# Binding the ribonuclease P protein, round by round

The target is the ribonuclease P protein component from the Parcubacteria group.

Target sequence: MFKKSERVTKREFTDFFATGKRHHFPLCSIITLPFPKRKVAVVVSKKVVKSAVKRNLIKRRVFAVLHNELSSSNYKGVLLVIVKPAFATLSRKQAAEEFRSIIAQVIKSA

Starting minibinder: QRRISERDWRRFERRVLRRLGKPPESYFEKYGGEEAAARKAAEEFDVDFDEDDEGESEEETIRLYLTLALYALLEAAQ

The two are predicted to dock like this:
Amino acid sequence: MFKKSERVTKREFTDFFATGKRHHFPLCSIITLPFPKRKVAVVVSKKVVKSAVKRNLIKRRVFAVLHNELSSSNYKGVLLVIVKPAFATLSRKQAAEEFRSIIAQVIKSA
Amino acid sequence: QRRISERDWRRFERRVLRRLGKPPESYFEKYGGEEAAARKAAEEFDVDFDEDDEGESEEETIRLYLTLALYALLEAAQ
Repeated sequence: MFKKSERVTKREFTDFFATGKRHHFPLCSIITLPFPKRKVAVVVSKKVVKSAVKRNLIKRRVFAVLHNELSSSNYKGVLLVIVKPAFATLSRKQAAEEFRSIIAQVIKSA
Repeated sequence: QRRISERDWRRFERRVLRRLGKPPESYFEKYGGEEAAARKAAEEFDVDFDEDDEGESEEETIRLYLTLALYALLEAAQ
């Protein structure tokens, strides 16, 4: 679970989005920015799934993968995730595995 | 601590709209203004801001959703 201080605020989001490095993948877009501590946000479009309950489930799964990968690598920095509709075309297991691989790749290149 | 200024945000907005071939000064007016464009984006995107965003101004919230609206345009142009 990310702490409150590790969540991106509304004020911060625009600055991080406008100035960060963009990473484009079929399942998601990721924005990274050097920062002294980890700061995360997850965005899910209704185009991914119309149900708010299901979008909340997707956000929880994405946050869980992020927490595991960022913690195991001791990653510091901003990481914004924007989930794309292709995420919903995969099984839960496939999506989690592919997203984990994406995060591992992004951490190394960030 | 870096914070986006109005000038920096307008520079970002112009850069996005230029990439899309749209005139920046009239873009949001075709959707009924910035507030209307932000409201549309808020209906489309589910962002994980919890109650910890207490005290954020309505202007900051509008700016957030305008940023997501611009992102959606960039993605559609790809």

All structures and outcomes here are predicted rather than measured, and real binding may differ.

## Round 1

Problem: The binder's Val47 touches target Val43, Asp48 pairs with target Arg7, and Phe49 rests against target Val8 and Phe13. Which way does affinity move with methionine in place of Val47, valine in place of Asp48 and histidine in place of Phe49?

Solution: Downward, in the prediction, so the starting design remains the current lead. No reliable pose emerges; losing a charge pair and a hydrophobic ring may be responsible.

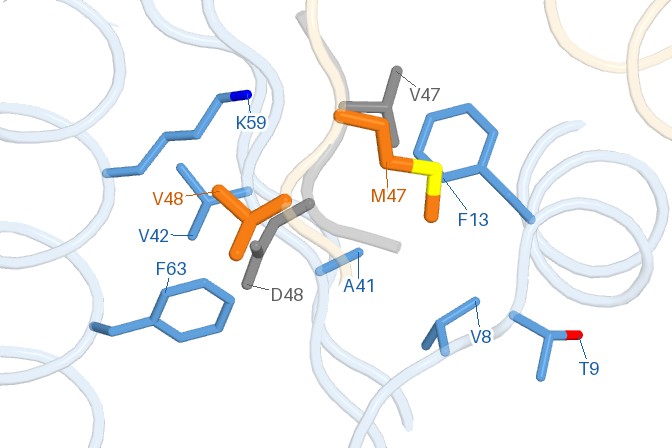
Valine at 48 and methionine at 47 near target Val42 and Phe63, with old side chains gray, new ones orange and target residues blue. Here and below, any dashes link polar atoms that lie close in one sampled model; the description keeps to bonds found in a majority of the models.

## Round 2

Problem: The binder's Ile4 and Phe12 touch target Thr14 and Phe17 respectively, while Glu60 pairs with target Arg11. Would leucine in place of Ile4, methionine in place of Phe12 and arginine in place of Glu60 disrupt binding?

Solution: Yes, predicted binding suffers, and the changes are dropped. The pose is uncertain, but two facing arginines would plausibly repel.

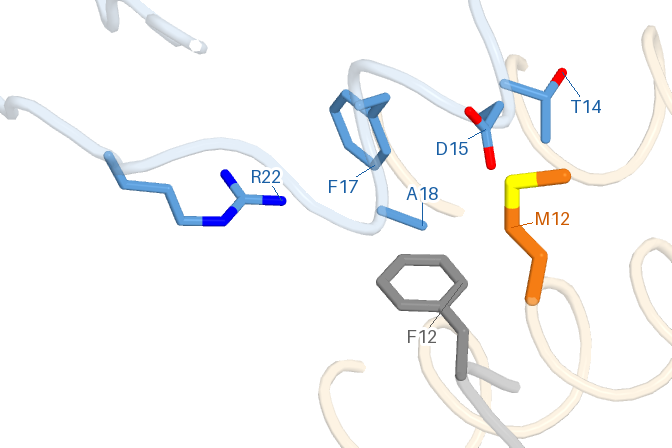
Methionine in place of Phe12, near target Phe17 and Ala18.

## Round 3

Problem: The binder's strand residue Asp46 forms salt bridges with target Arg55 and Lys59; its Arg63 and Leu64 cover target Lys10, Phe13 and Thr14. Does binding survive serine in place of Asp46, tyrosine in place of Arg63 and isoleucine in place of Leu64 intact?

Solution: No, it is predicted to weaken, and the lead stands. No convincing pose remains, perhaps because serine cannot supply the negative charge.

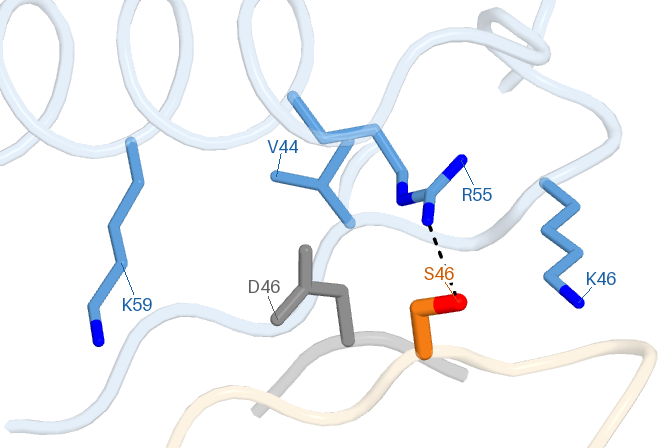
Serine in place of Asp46, near target Arg55 and Lys59.

## Round 4

Problem: The binder's Ile4 touches target Asp15, Asp46 meets target Arg55, and Glu56 touches target Lys10. Is a variant with methionine in place of Ile4, serine in place of Asp46 and leucine in place of Glu56 a better or worse one to order?

Solution: Worse; expected binding drops, so it is discarded. Its placement is unclear, though removing two acids probably reduces attraction to this basic surface.

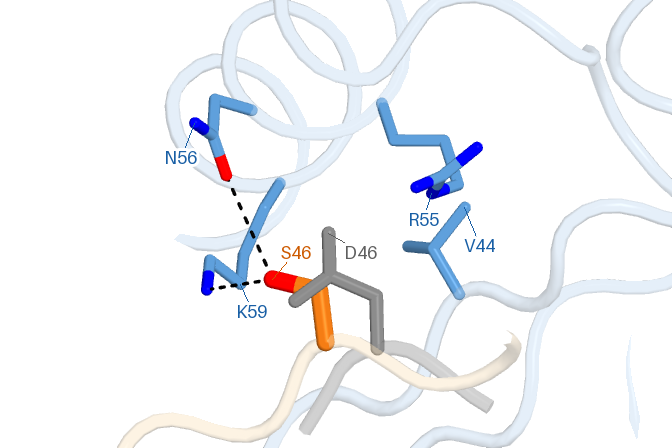
Serine in place of Asp46, near target Val44, Arg55 and Asn56.

## Round 5

Problem: The binder's Arg2 has no regular partner, Phe45 lies on target Val43 and Ser45, and Glu56 touches target Lys10. Where does affinity go with glutamine in place of Arg2, arginine in place of Phe45 and asparagine in place of Glu56?

Solution: Computed affinity falls, and the lead stays. Docking is uncertain; arginine may be a poor substitute for a ring covering valine.

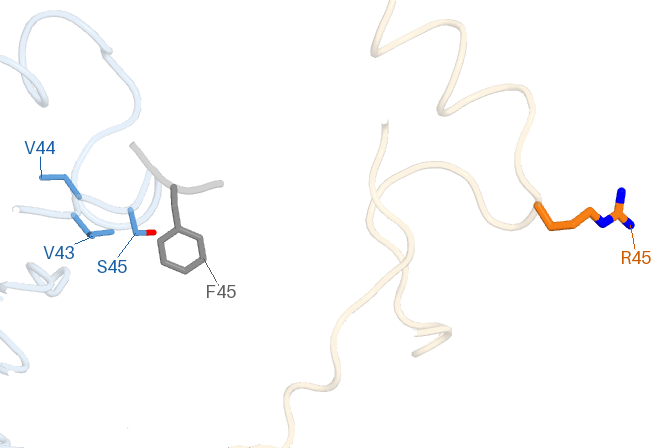
Arginine in place of Phe45, overlaid on the earlier pose beside target Val43 and Ser45.

## Round 6

Problem: The binder's Ser5 lacks a lasting contact, its loop residue Glu56 touches target Lys10, and Glu60 pairs with target Arg11. Would histidine in place of Ser5 and aspartate in place of both Glu56 and Glu60 disrupt binding?

Solution: No, predicted binding improves greatly, making this the current lead. His5 hydrogen-bonds to target Asp15, and Asp56 to the backbone of target Lys10. Asp60 touches target Arg11 without the salt bridge. Elsewhere, binder Thr61 gains a hydrogen bond and Thr67 loses one. The new bonds may outweigh the losses, though no change is tested alone.

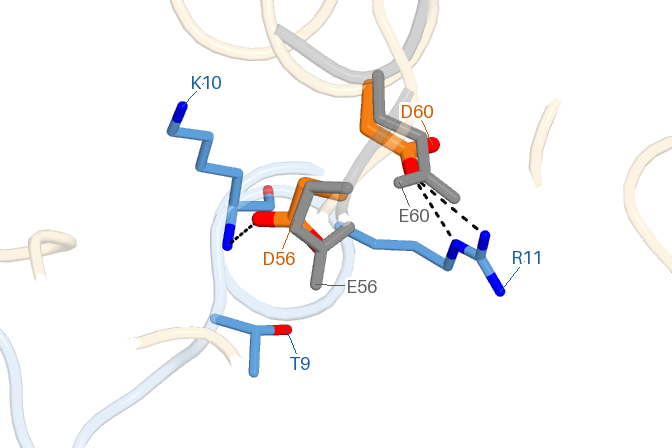
Aspartates in place of Glu56 and Glu60, near target Thr9, Lys10 and Arg11.

## Round 7

Problem: The binder's Glu43 grazes target Lys46, Asp50 has no regular partner, and Leu64 rests on target Lys10 and Phe13. Does binding survive aspartate in place of Glu43, asparagine in place of Asp50 and alanine in place of Leu64?

Solution: Yes, modelled binding improves sharply, and all three are kept. Asp43 forms a salt bridge with target Lys46, while Ala64 gives up target Phe13. Asn50 settles against target Arg7 and Thr9 and hydrogen-bonds to the target backbone at Lys4 and Val8. Anchoring this loop plausibly contributes.

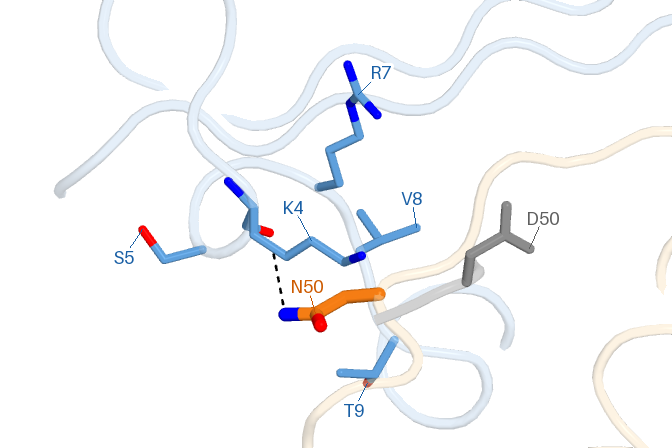
Asparagine in place of Asp50 near target Lys4, Arg7 and Val8, with the old binder overlaid on the new pose.

## Round 8

Problem: The binder's Gln1 has no lasting contact, Asp8 sits near target Asp15, and Asp53 brushes target Thr9. Would an order with serine in place of both Gln1 and Asp53, and isoleucine in place of Asp8, bring a better or worse binder?

Solution: Better, by prediction, and it becomes the current lead. The backbone of Ser1 hydrogen-bonds to target Arg11, Ile8 skims the target helix, and Ser53 finds no partner. Relieving repulsion with target Asp15 may help.

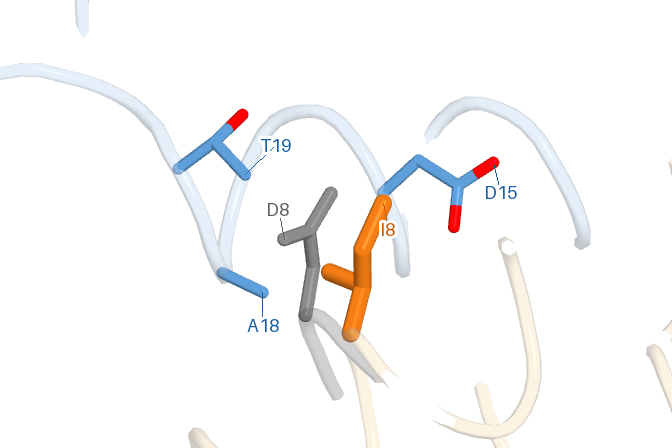
Isoleucine in place of Asp8, near target Asp15, Ala18 and Thr19.

## Round 9

Problem: On the binder's fourth helix, Arg63 grazes target Thr14, Leu68 spans target Phe13 and Val43, and Tyr71 hydrogen-bonds to target Ser29. Which way does affinity move with histidine in place of Arg63, isoleucine in place of Leu68 and phenylalanine in place of Tyr71?

Solution: Downward, as computed; the lead holds. Ile68 misses target Val43, and Phe71 keeps its packing but lacks the bonding hydroxyl. These losses apparently outweigh new hydrogen bonds from binder Thr61 and Glu75.

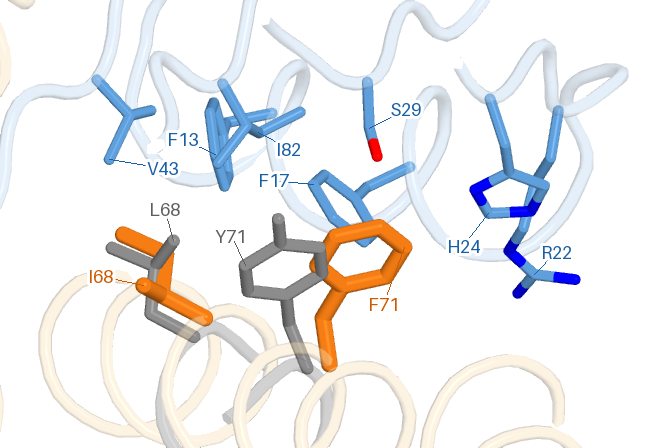
Phenylalanine at 71 and isoleucine at 68, near target Phe13, Phe17, Ser29 and Val43.

## Round 10

Problem: The binder's Asp48 now leans on target Phe63, while Glu6 and Glu35 have no regular partners. Would aspartate in place of both glutamates and alanine in place of Asp48 disrupt binding?

Solution: Yes, predicted binding weakens, and none is kept. Ala48 still touches target Phe63 and the aspartates stay unengaged, so the contacts leave this unexplained.

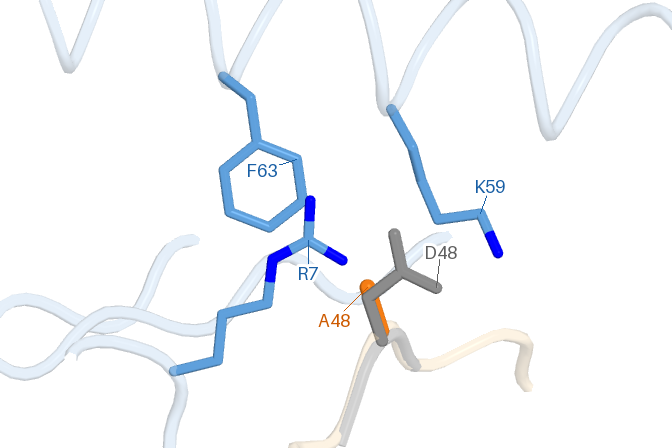
Alanine in place of Asp48, near target Arg7, Lys59 and Phe63.

## Round 11

Problem: The binder's Asp48 touches target Phe63, Asp60 meets target Arg11, and Leu68 covers target Phe13 and Val43. Does binding survive glutamine in place of Asp48, glutamate in place of Asp60 and threonine in place of Leu68 intact?

Solution: No, modelled binding weakens severely; the lead stays. No dependable pose appears, possibly because small, polar threonine underfills a hydrophobic site.

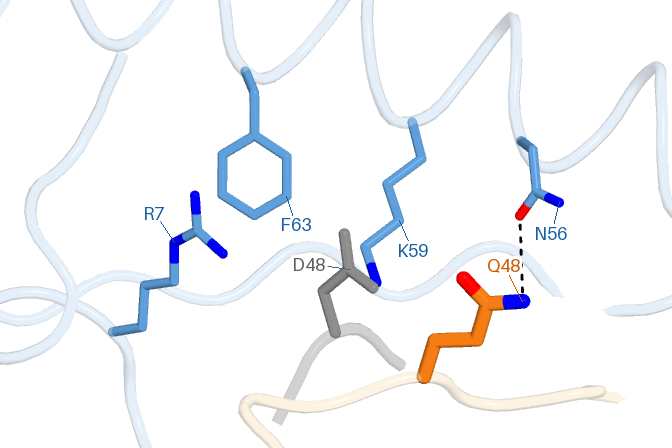
Glutamine in place of Asp48, near target Arg7 and Phe63.

## Round 12

Problem: The binder's Phe45, Asp48 and Ala64 touch target Val43, Phe63 and Lys10 respectively. Is a variant with leucine in place of both Phe45 and Ala64, and serine in place of Asp48, better or worse than the current lead?

Solution: Far worse in expected binding, and it is rejected. Its pose is unresolved. Earlier leads accommodate leucine at 64, which casts some suspicion on losing the ring or the acid.

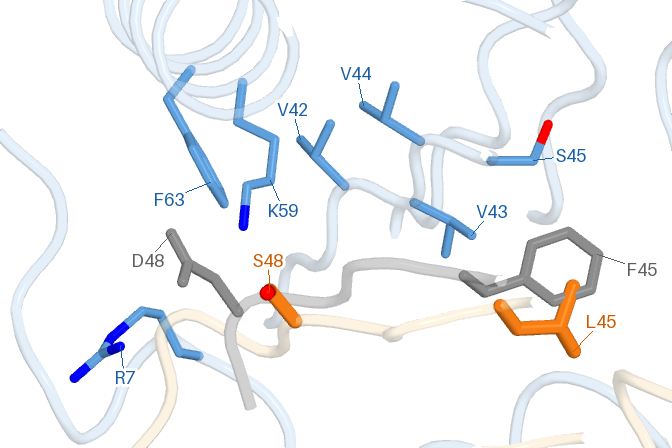
Serine at 48 and leucine at 45, overlaid on the earlier pose near target Val43 and Phe63.

## Round 13

Problem: The binder's Phe45 and Leu68 share target Val43, and Asp48 touches target Phe63. Where does affinity go with tryptophan in place of Phe45, glutamate in place of Asp48 and valine in place of Leu68?

Solution: Predicted affinity falls, leaving the lead unchanged. Trp45 reaches target Ile82, and Glu48 trades target Phe63 for a salt bridge with target Arg7. Val68 loses target Val43, suggesting that leucine's reach matters.

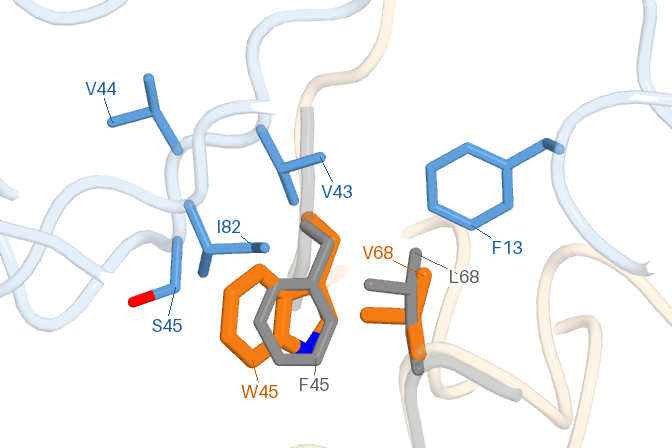
Tryptophan at 45 and valine at 68, near target Phe13, Val43 and Ile82.

## Round 14

Problem: The binder's Arg2 lies near target Arg11, Asp43 pairs with target Lys46, and Tyr65 brushes target Lys10. Would isoleucine in place of Arg2, lysine in place of Asp43 and asparagine in place of Tyr65 disrupt binding?

Solution: Yes, heavily in the prediction, so the changes are dropped. Ile2 and Asn65 find no partners. Lys43 keeps the backbone hydrogen bond but loses the salt bridge, probably turning attraction into repulsion.

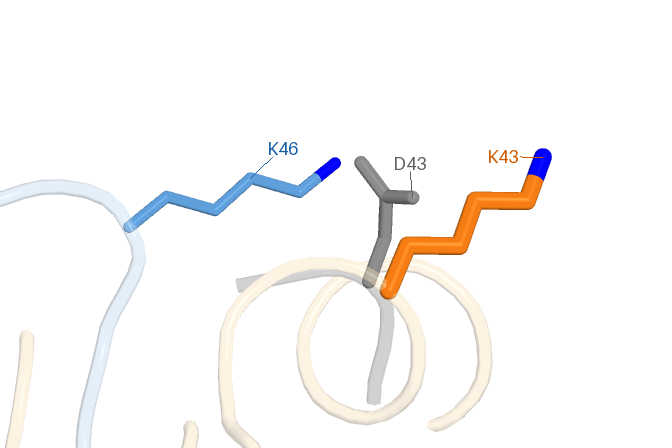
Lysine in place of Asp43, beside target Lys46.

## Round 15

Problem: The binder's Phe12, Thr67 and Leu68 together cover target Phe13, Phe17, Ala18 and Val43. Does binding survive valine in place of Phe12, arginine in place of Thr67 and phenylalanine in place of Leu68 intact?

Solution: No, computed binding falls steeply, and the lead stands. The variant cannot be placed reliably; larger residues at 67 and 68 may crowd this hydrophobic patch.

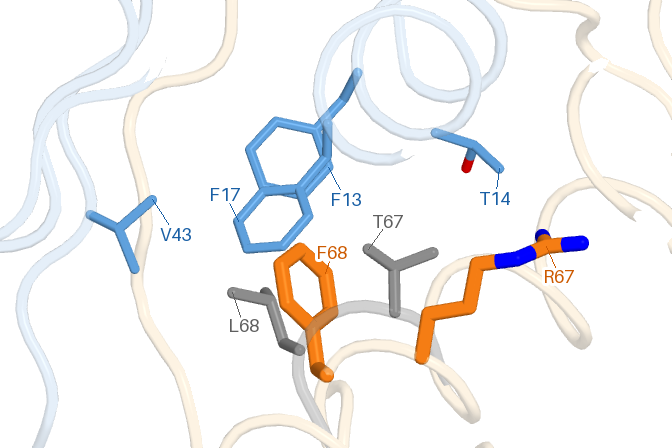
Arginine at 67 and phenylalanine at 68, overlaid on the earlier pose near target Phe13 and Phe17.

## Round 16

Problem: The binder's Glu44 and Val47 line the target strand, while Tyr71 contacts target Phe17, Ser29 and Ile82. Do glutamine in place of Glu44, alanine in place of Val47 and aspartate in place of Tyr71 make a better or worse candidate to order?

Solution: Much worse for predicted binding, so it is set aside. No trustworthy pose results. Shrinking two packing residues and putting charge beside hydrophobic groups are likely costs.

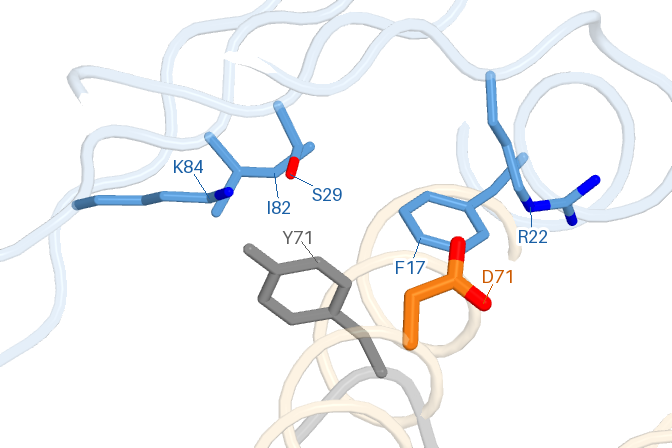
Aspartate in place of Tyr71, overlaid on the earlier pose near target Phe17, Ser29 and Ile82.

## Round 17

Problem: The binder's Phe45 covers target Val43, Glu51 pairs with target Lys10, and Glu75 grazes target Lys84. Which way does affinity move with methionine in place of Phe45, proline in place of Glu51 and aspartate in place of Glu75?

Solution: Sharply downward, as modelled; the lead holds. Met45 keeps the same partners and Asp75 remains peripheral. Pro51 loses the salt bridge and may distort the binder's loop, where Asn50 and Asp56 also lose some packing.

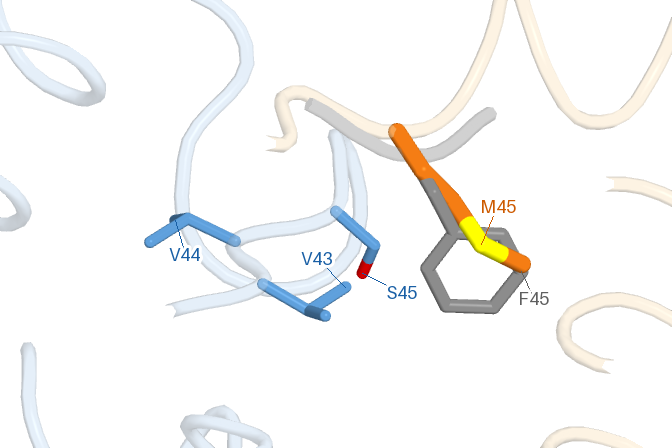
Methionine in place of Phe45, near target Val43 and Ser45.

## Round 18

Problem: The binder's His5 bonds to target Asp15, Val47 touches target Val43, and Asp56 grips the target backbone at Lys10 and Arg11. Would serine in place of His5, threonine in place of Val47 and glutamate in place of Asp56 disrupt binding?

Solution: Yes, expected binding drops greatly, and none is retained. The pose shifts. Thr47 gains a backbone hydrogen bond to target Lys59, but Ser5 and Glu56 lose those to target Asp15 and Arg11 respectively, which probably costs more.

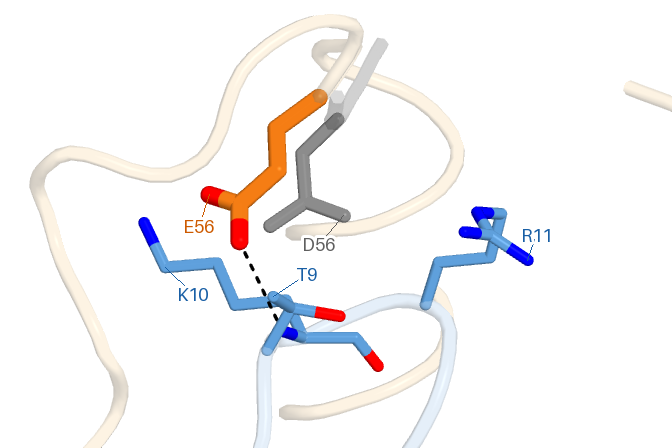
Glutamate in place of Asp56, near target Lys10 and Arg11.

## Round 19

Problem: The binder's Asp48 touches target Phe63, Asp56 nestles against target Thr9 and Lys10, and Ala77 has no partner. Does binding survive alanine in place of Asp48, glutamate in place of Asp56 and leucine in place of Ala77 intact?

Solution: No, predicted binding is far weaker, and the lead remains. Ala48 keeps its contact and Leu77 makes none. Glu56 retains both backbone bonds this time and adds a hydrogen bond to target Thr9, so the contacts do not account for the drop.

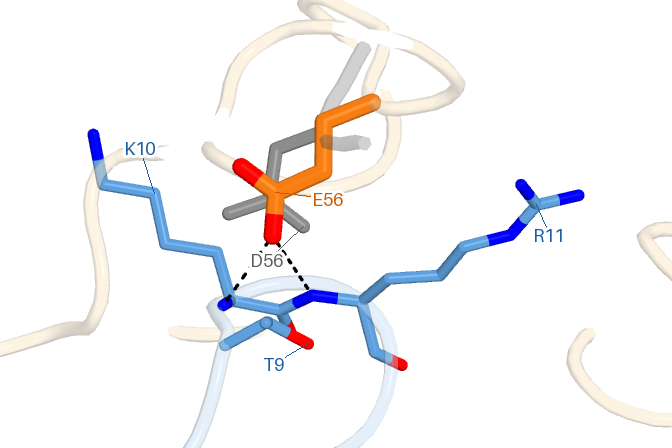
Glutamate in place of Asp56, near target Thr9, Lys10 and Arg11.

## What the predictions favor

The best design comes from round 8, carries all the changes of rounds 6, 7 and 8, and is predicted to bind far better than the start.

Final sequence: SRRIHERIWRRFERRVLRRLGKPPESYFEKYGGEEAAARKAADEFDVDFNEDSEGDSEEDTIRAYLTLALYALLEAAQ

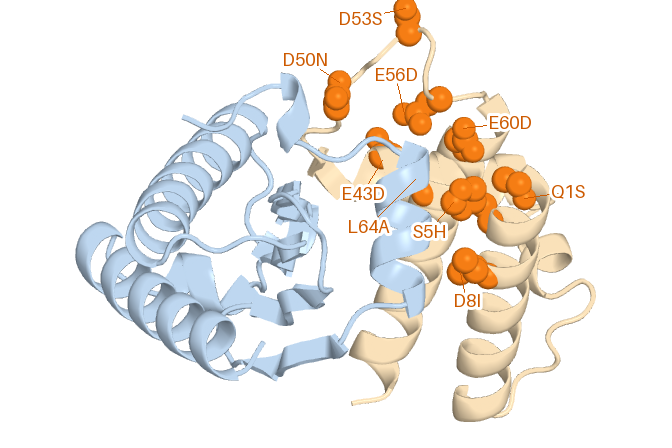
The final complex, with the target pale blue, the binder pale orange and side chains that differ from the start as orange spheres.

The predictions favor a hydrophobic center. The binder's Phe45 and Val47 lie along the target strand at Val43, while its Phe12, Phe49, Thr67 and Leu68 cover target Phe13 and Phe17. Binder Tyr71 adds a ring with a hydroxyl for target Ser29.

Around that center, they favor acids at binder positions 43, 46, 48, 51, 56 and 60, suiting a surface rich in lysine and arginine, and an uncharged residue at 8 near target Asp15. Hydrogen bonds from binder His5, Asn50 and Asp56 appear to secure the edges.

They disfavor positive charge at binder positions 43, 45, 60 and 67, proline at 51, and replacing Phe45, Asp48, Asp56, Leu68 or Tyr71. Because the changes always come in groups, each preference remains an inference.